The target was the LRRCT domain of human NLR family member X1.

Target sequence: VSEYWSVILSEVQRNLNSWDRARVQRHLELLLRDLEDSRGATLNPWRKAQLLRVEGEVRALLEQL

Starting nanobody, numbered sequentially along the chain: DVQLVESGGGLVQPGGSLRLSCAASGFTSGIKSMGWFRQAPGKEREFIGSIHWREGEPFYAVSEKGRFTISRDNSKNTLYLQMNSLRPEDTAVYYCAAVARRGGGLENYWGQGTLVTVSS

This is the structural model for those sequences.
Amino acid sequence: VSEYWSVILSEVQRNLNSWDRARVQRHLELLLRDLEDSRGATLNPWRKAQLLRVEGEVRALLEQL
Amino acid sequence: DVQLVESGGGLVQPGGSLRLSCAASGFTSGIKSMGWFRQAPGKEREFIGSIHWREGEPFYAVSEKGRFTISRDNSKNTLYLQMNSLRPEDTAVYYCAAVARRGGGLENYWGQGTLVTVSS
Repeated sequence: VSEYWSVILSEVQRNLNSWDRARVQRHLELLLRDLEDSRGATLNPWRKAQLLRVEGEVRALLEQL
Repeated sequence: DVQLVESGGGLVQPGGSLRLSCAASGFTSGIKSMGWFRQAPGKEREFIGSIHWREGEPFYAVSEKGRFTISRDNSKNTLYLQMNSLRPEDTAVYYCAAVARRGGGLENYWGQGTLVTVSS
């Protein structure tokens, strides 16, 4: 269901110290903007909550970079 | 909705090259990013790399050793994976995936996969 995000986030988490930080940061920032835009547009509370959870995971990774 | 169809898989000898294609159709204006993944038998699905559809350079997994190149052709709504110096360990089903808008949210879409076999 959310395997796309979970596989990518797992890969980043496993390899934090060996990643190209600037490229990872830019990619995650672009994806975060898309998530935020979608959350702002959705009316469904369950979808909003799902988007917030994914946003939180992306922000946590960004702070570790 | 977005539909993704991979093609270009097949049998190739070690050291060979192969180019995979992923054609996107349907509501393609909603696509935000696309990427390549693979899954070998008995292993977890592995991220290869992705690209934000409208801007930016490809982002590759750390384990990728510079043998693979992701590119796109916006006029054909197609994502490519160029694979060089192939090894038996690259044998897997290769999947294309996209993140796209649907009904005000982001959804994940997957192709059905294309098999790449690297064997002498």

Every structure and outcome here was predicted by computer, and none was confirmed by experiment.

## Trial 1: Asn108Ser

Asn108, in the binder's CDR3 loop, rested against target Tyr4. Replacing it with serine made no real difference to predicted complex formation, and the starting design remained the incumbent. Serine only grazed target Ser2 and Tyr4, suggesting that asparagine's packing had contributed little.

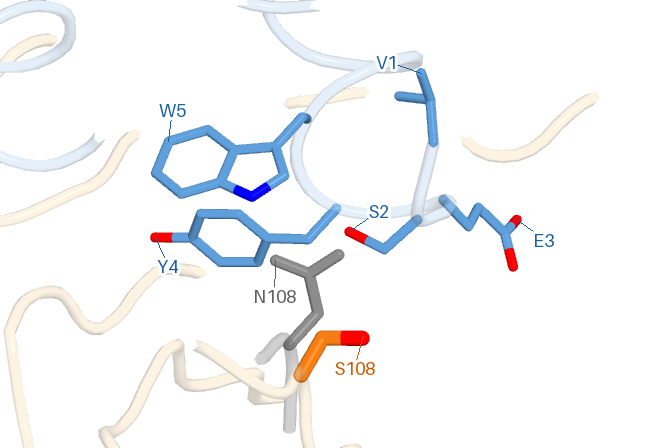
Asn108Ser, with the old side chain in gray, the new one in orange and target residues Val1 through Trp5 in blue. Here and below, any dashes link polar atoms that lie close in one sampled model; only those that persist from model to model count as bonds in the text.

## Trial 2: Ser33Tyr

Ser33 in CDR1 hydrogen-bonded to target Tyr4. For modelled binding, tyrosine here was probably harmful. The variant could not be placed reliably, so crowding by the much larger ring was only a guess at the cause.

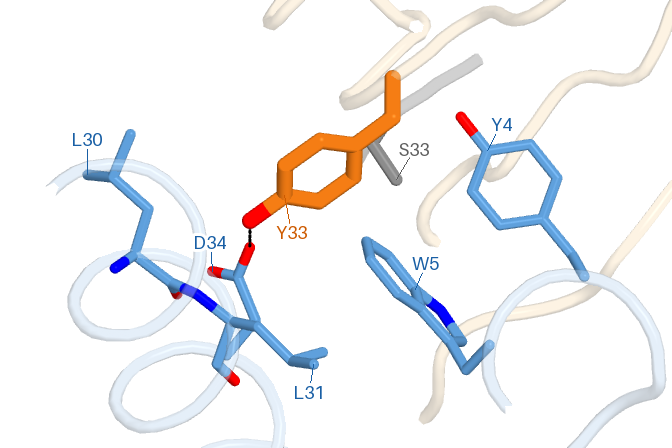
Ser33Tyr beside target Tyr4, Trp5, Leu30, Leu31 and Asp34.

## Trial 3: His52Trp

His52 in CDR2 touched target Leu30 and hydrogen-bonded to Asp34. With tryptophan, predicted affinity stayed about the same. The larger ring met target Trp5, Leu30 and Leu31, perhaps offsetting the loss of both the hydrogen bond and binder Arg45's salt bridge to target Glu3.

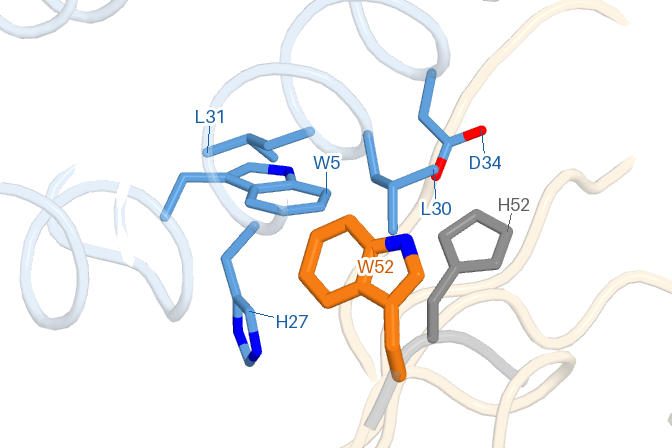
His52Trp among target Trp5, His27, Leu30, Leu31 and Asp34.

## Trial 4: Asn108Val

Valine replaced binder Asn108, next to target Tyr4. Computed binding held steady against the incumbent. Valine also leaned on Tyr4, so making that contact hydrophobic apparently offered little.

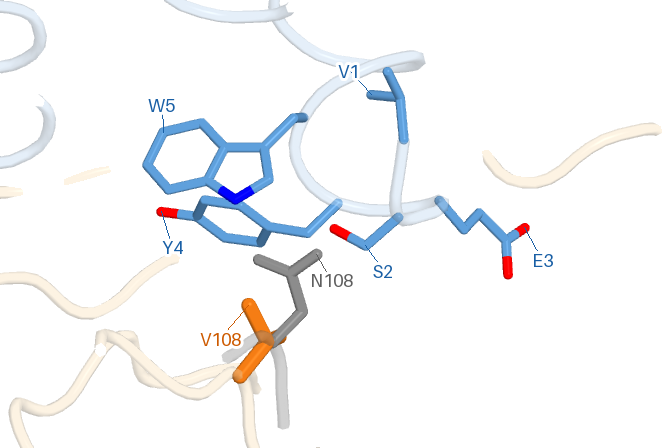
Asn108Val near target Ser2, Glu3 and Tyr4.

## Trial 5: Lys32Arg + Val99Leu + Asn108Ser

Binder Lys32 touched target Asp34, while Val99 met target Tyr4 and Trp5, and Asn108 met Tyr4. The upshot was a variant predicted to bind about as well as the incumbent. Arg32 formed a salt bridge with Asp34, Leu99 kept valine's partners, and Ser108 hydrogen-bonded to target Glu3 and the Tyr4 backbone. Losing binder Arg45's bridge to Glu3 may have cancelled any benefit.

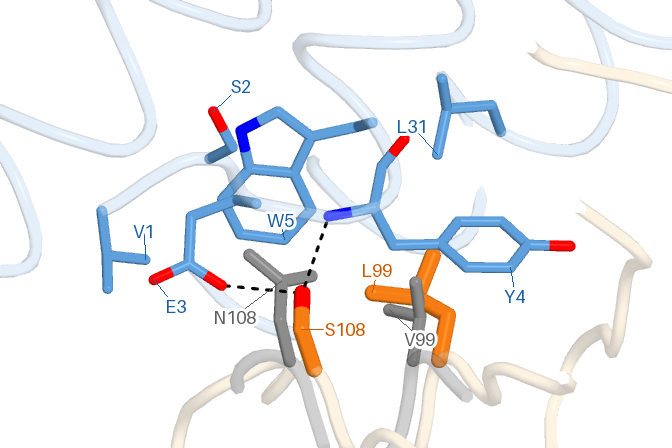
Asn108Ser and Val99Leu with target Glu3, Tyr4, Trp5 and Leu31.

## Trial 6: Lys32Arg + His52Tyr + Glu55Gln

Binder Lys32 and His52 contacted target Asp34, His52 and Glu55 touched target Leu30, and Glu55 paired with target Arg26. With these substitutions, the modelled hold on the target was probably weaker. No dependable structure emerged to explain why, although neutral glutamine could not have preserved the salt bridge.

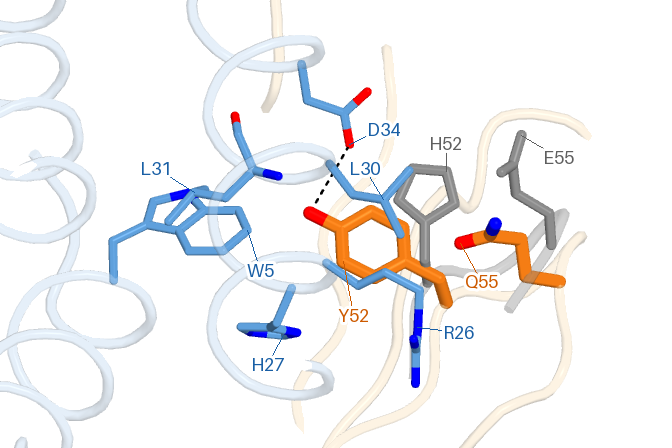
His52Tyr and Glu55Gln near target Arg26, His27, Leu30 and Asp34.

## Trial 7: Val99Leu + Gly105Ala + Glu107Phe

In CDR3, Val99 lay against target Tyr4 and Trp5, Gly105 skimmed target Ser38 and Arg47, and Glu107 formed a salt bridge with Arg47. The predicted consequence was a loss in binding. The complex's geometry was uncertain, but Glu107Phe was the likeliest cause: it removed a charge pair, and the other substitutions were tolerated in other combinations.

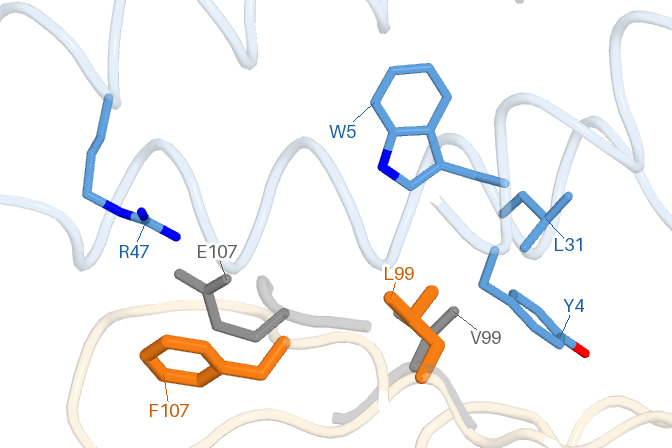
Val99Leu and Glu107Phe with target Tyr4, Trp5, Leu31 and Arg47.

## Trial 8: Arg101Leu + Gly105Ala + Asn108Asp

Binder Arg101 had no consistent partner, Gly105 brushed target Ser38 and Arg47, and Asn108 touched target Tyr4. For predicted binding, the combination was beneficial, and it became the incumbent.

The binder shifted on the target. Leu101 settled against target Leu35 and Leu51, while Ala105 just reached target Val54. Asp108 hydrogen-bonded to target Ser2 and the backbone of Glu3 and Tyr4. These lay at the start of a helix, where exposed backbone NH groups generally suit a carboxylate. Both this capping and the hydrophobic packing plausibly helped, though their effects were not separated.

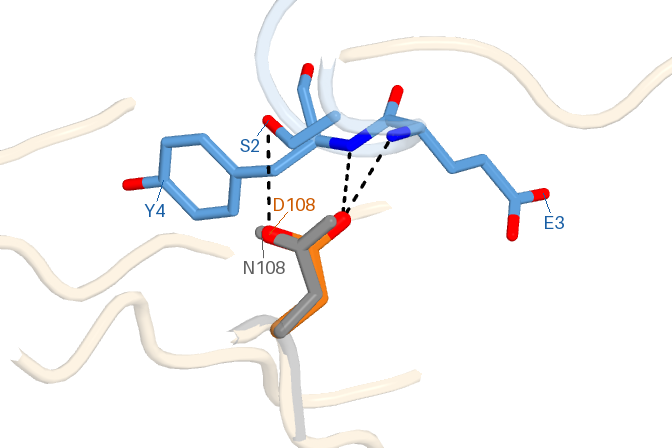
Asn108Asp at target Ser2, Glu3 and Tyr4, with the old binder overlaid on the new pose.

## Trial 9: Ser33Thr + His52Phe + Ala105Asp

In the new incumbent, Ser33 contacted target Tyr4 and His27, His52 engaged target His27, Leu30 and Asp34, and Ala105 grazed target Val54. Expected affinity was essentially unchanged. Thr33 and Asp105 hydrogen-bonded to target Tyr4 and Thr42, respectively. Phe52 gave up the Asp34 bond but reached target Trp5 and Leu31, possibly an even trade.

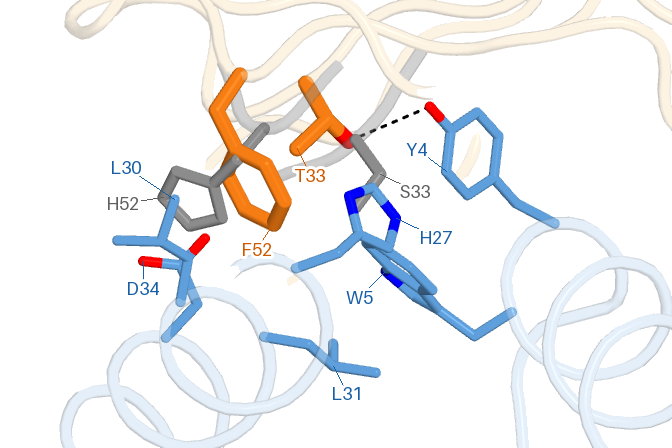
His52Phe and Ser33Thr beside target Tyr4, Trp5, His27 and Leu30.

## Trial 10: Gly35Val

Gly35 in CDR1 hydrogen-bonded to target Tyr4 through its backbone. With valine there, modelled binding stayed level with the incumbent. The new side chain touched Tyr4, perhaps compensating for the backbone bonds lost at binder positions 34 and 35.

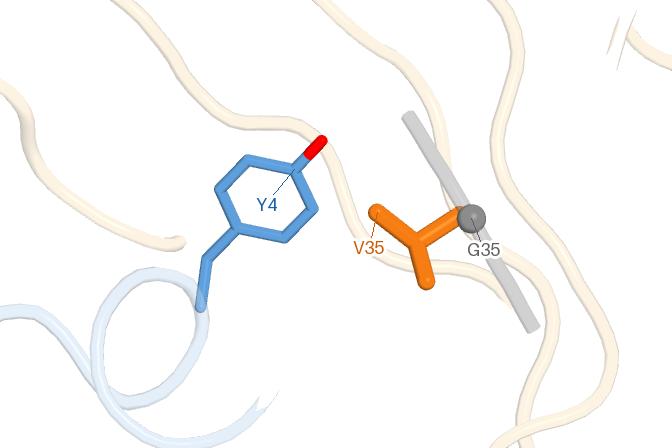
Gly35Val next to target Tyr4.

## Trial 11: Lys32Arg + His52Phe + Glu55Gln

Binder Lys32 lay against target Leu31 and Asp34. His52 hydrogen-bonded to Asp34 and Glu55 paired with target Arg26, both also touching target Leu30. This variant, in short, was predicted to bind worse. Arg32 gained a salt bridge to Asp34, while Phe52 and Gln55 kept the packing without the polar bonds. Since Arg32 and Phe52 had each appeared in neutral variants, suspicion fell on Glu55Gln, though it was never tested alone.

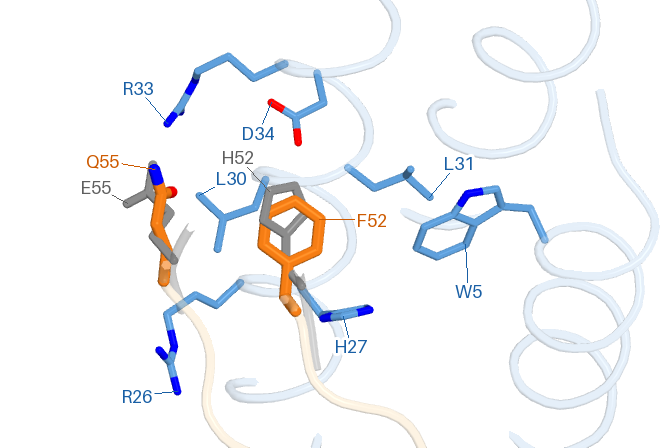
His52Phe and Glu55Gln with target Arg26, His27, Leu30 and Asp34.

## Trial 12: Glu57Asp + Leu101Arg + Asp108Ser

Binder Glu57 lightly touched target Arg23, Leu101 sat on target Leu35 and Leu51, and Asp108 capped the target's first helix. With these changes, the target was expected to be held far more weakly. Asp57 gained a salt bridge to target Arg26, but Arg101 left the leucines for target Asp37, and Ser108 merely touched target Ser2. Losing the hydrophobic patch and the cap together probably outweighed the new bridge.

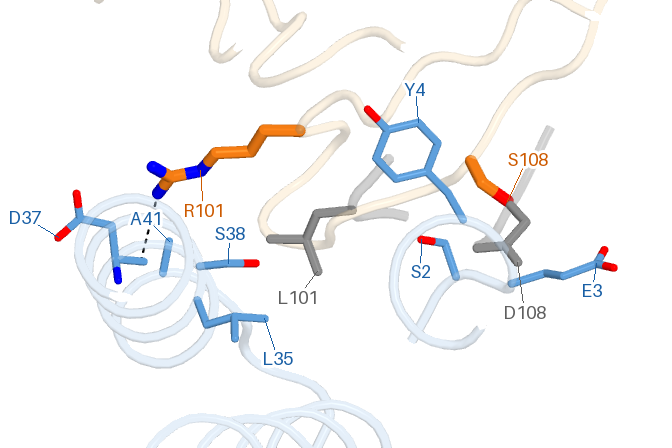
Asp108Ser and Leu101Arg near target Ser2, Glu3, Tyr4, Leu35 and Asp37.

## Trial 13: Asp108Glu

Binder Asp108 bonded to target Ser2 and the backbone of Glu3 and Tyr4. Lengthening it to glutamate made little difference to computed complex formation. Glu108 kept those bonds and added packing, though its charge came close to that of Glu3. Either carboxylate seemed able to cap the helix.

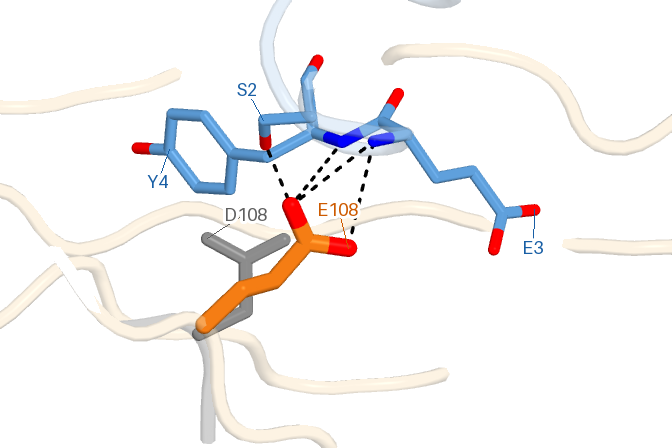
Asp108Glu beside target Ser2, Glu3 and Tyr4.

## Trial 14: His52Phe + Gly104Leu + Leu106Trp

Binder His52 engaged target His27, Leu30 and Asp34. Gly104 skimmed the target around Leu51, and Leu106 nestled against target Leu31, Leu35 and Val54. For predicted binding, the added bulk was inconsequential. Phe52 reached target Trp5 and Leu31, Leu104 met target Leu43, and Trp106 spread over a patch including target Trp5, Leu35 and Leu51. Lost hydrogen bonds to His27 and Asp34 may have offset the extra packing.

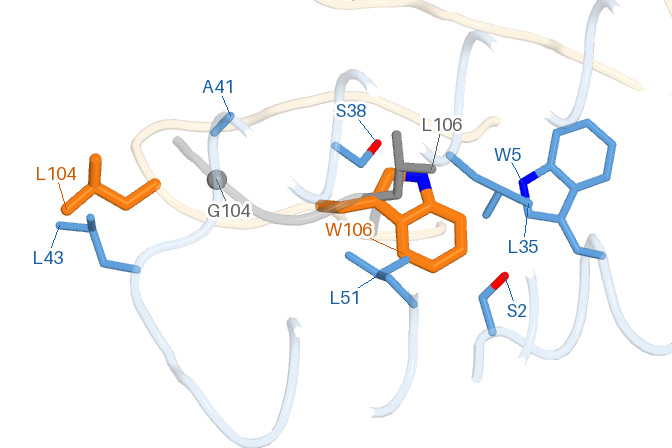
Leu106Trp and Gly104Leu among target Trp5, Leu35, Leu43 and Leu51, with the old binder overlaid on the new pose.

## Trial 15: Ser33Thr + Glu57Asp + Pro58Thr

Binder Ser33 touched target Tyr4 and hydrogen-bonded to His27. In CDR2, Glu57 grazed target Arg23, to which Pro58's backbone bonded. Predicted affinity went up, making this variant the incumbent. Asp57 formed a salt bridge with target Arg26 and touched Leu30, while Thr33 kept only Tyr4 and Thr58 made glancing contacts. The shorter acid may have placed its charge better, though replacing a rigid proline could also have mattered.

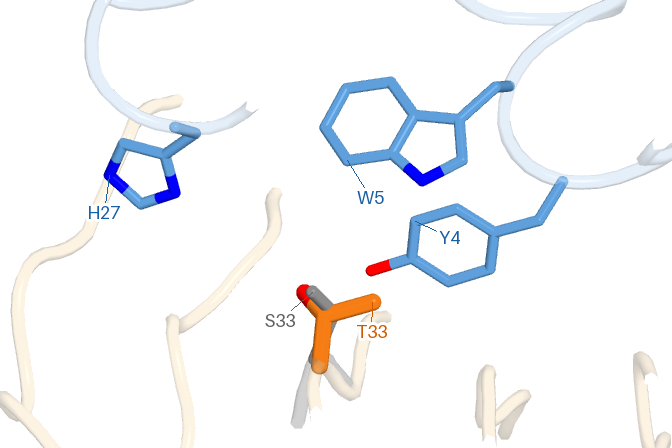
Ser33Thr with target Tyr4, Trp5 and His27.

## Trial 16: Thr33Ser

Binder Thr33, resting on target Tyr4, went back to serine. Modelled binding improved slightly, and this design took over as incumbent, retaining Asp57 and Thr58. Ser33 recovered its hydrogen bond to target His27, and binder His52 again touched that ring. Threonine's extra methyl group may have mildly hindered this arrangement.

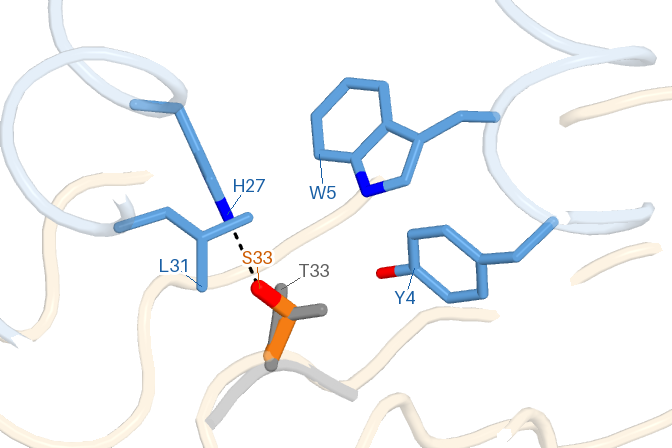
Thr33Ser among target Tyr4, Trp5, His27 and Leu31.

## Trial 17: His52Tyr + Thr58Tyr + Val99Ile

Binder His52 touched target His27 and Leu30 and bonded to Asp34, Thr58 brushed target Arg23, and Val99 met target Tyr4. The result was far worse predicted binding. Tyr52 bonded to target Leu31's backbone instead of Asp34, Tyr58's backbone bonded to Arg23 and His27, and Ile99 added target Trp5. Binder Lys32 and Ser33 lost their packing. Because phenylalanine and tryptophan had been tolerated at position 52, tyrosine's hydroxyl was a more plausible problem than its size, but no substitution was isolated.

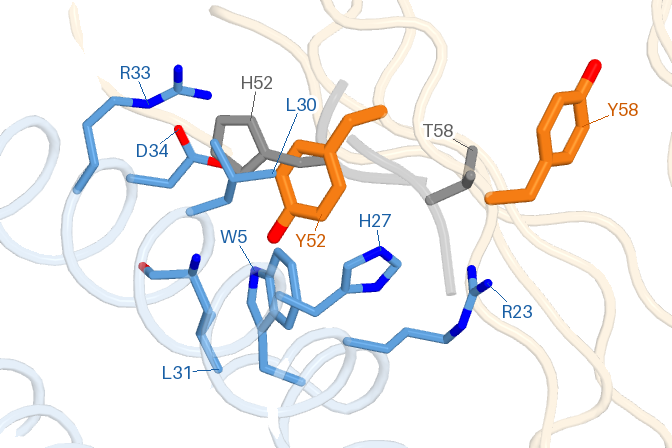
His52Tyr and Thr58Tyr near target Arg23, His27, Leu30, Leu31 and Asp34.

## What the predictions favored

The best design came from trial 16. It carried Glu57Asp + Pro58Thr + Arg101Leu + Gly105Ala + Asn108Asp and was predicted to bind far better than the start.

Final sequence: DVQLVESGGGLVQPGGSLRLSCAASGFTSGIKSMGWFRQAPGKEREFIGSIHWREGDTFYAVSEKGRFTISRDNSKNTLYLQMNSLRPEDTAVYYCAAVALRGGALEDYWGQGTLVTVSS

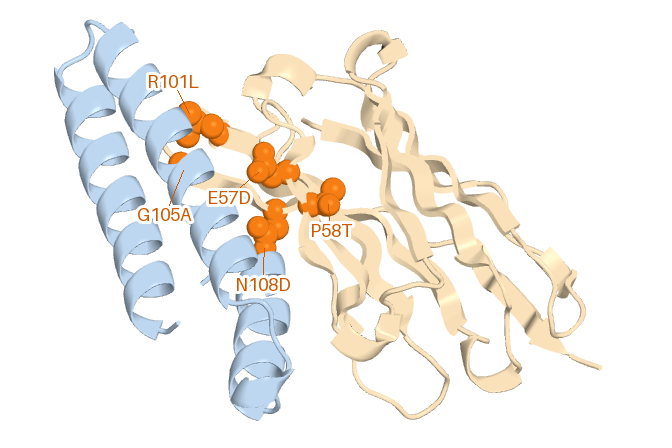
The final complex, with the target in pale blue, the binder in pale orange and side chains that differ from the start as orange spheres.

The predictions favored a binder that surrounded target Tyr4, using Phe37, Ala97, Val99 and Trp110, while binder Phe47 and Phe59 covered target Ile8 and Trp19. The best variants combined a hydrophobic residue at binder position 101, facing target Leu35 and Leu51, with an acid at 108 to cap the target's first helix.

Along the target's middle helix, they favored acids at binder positions 55 and 57 near target Arg26, a small hydroxyl at 33 for target His27, and a ring at 52 over target Leu30, where histidine also bonded to target Asp34.

Extra bulk brought no predicted gain. The changes to avoid, mostly inferred from combinations, were tyrosine at binder position 52 and probably 33, removing the charge at 55 or 107, and above all giving up Leu101 and the acid at 108 together.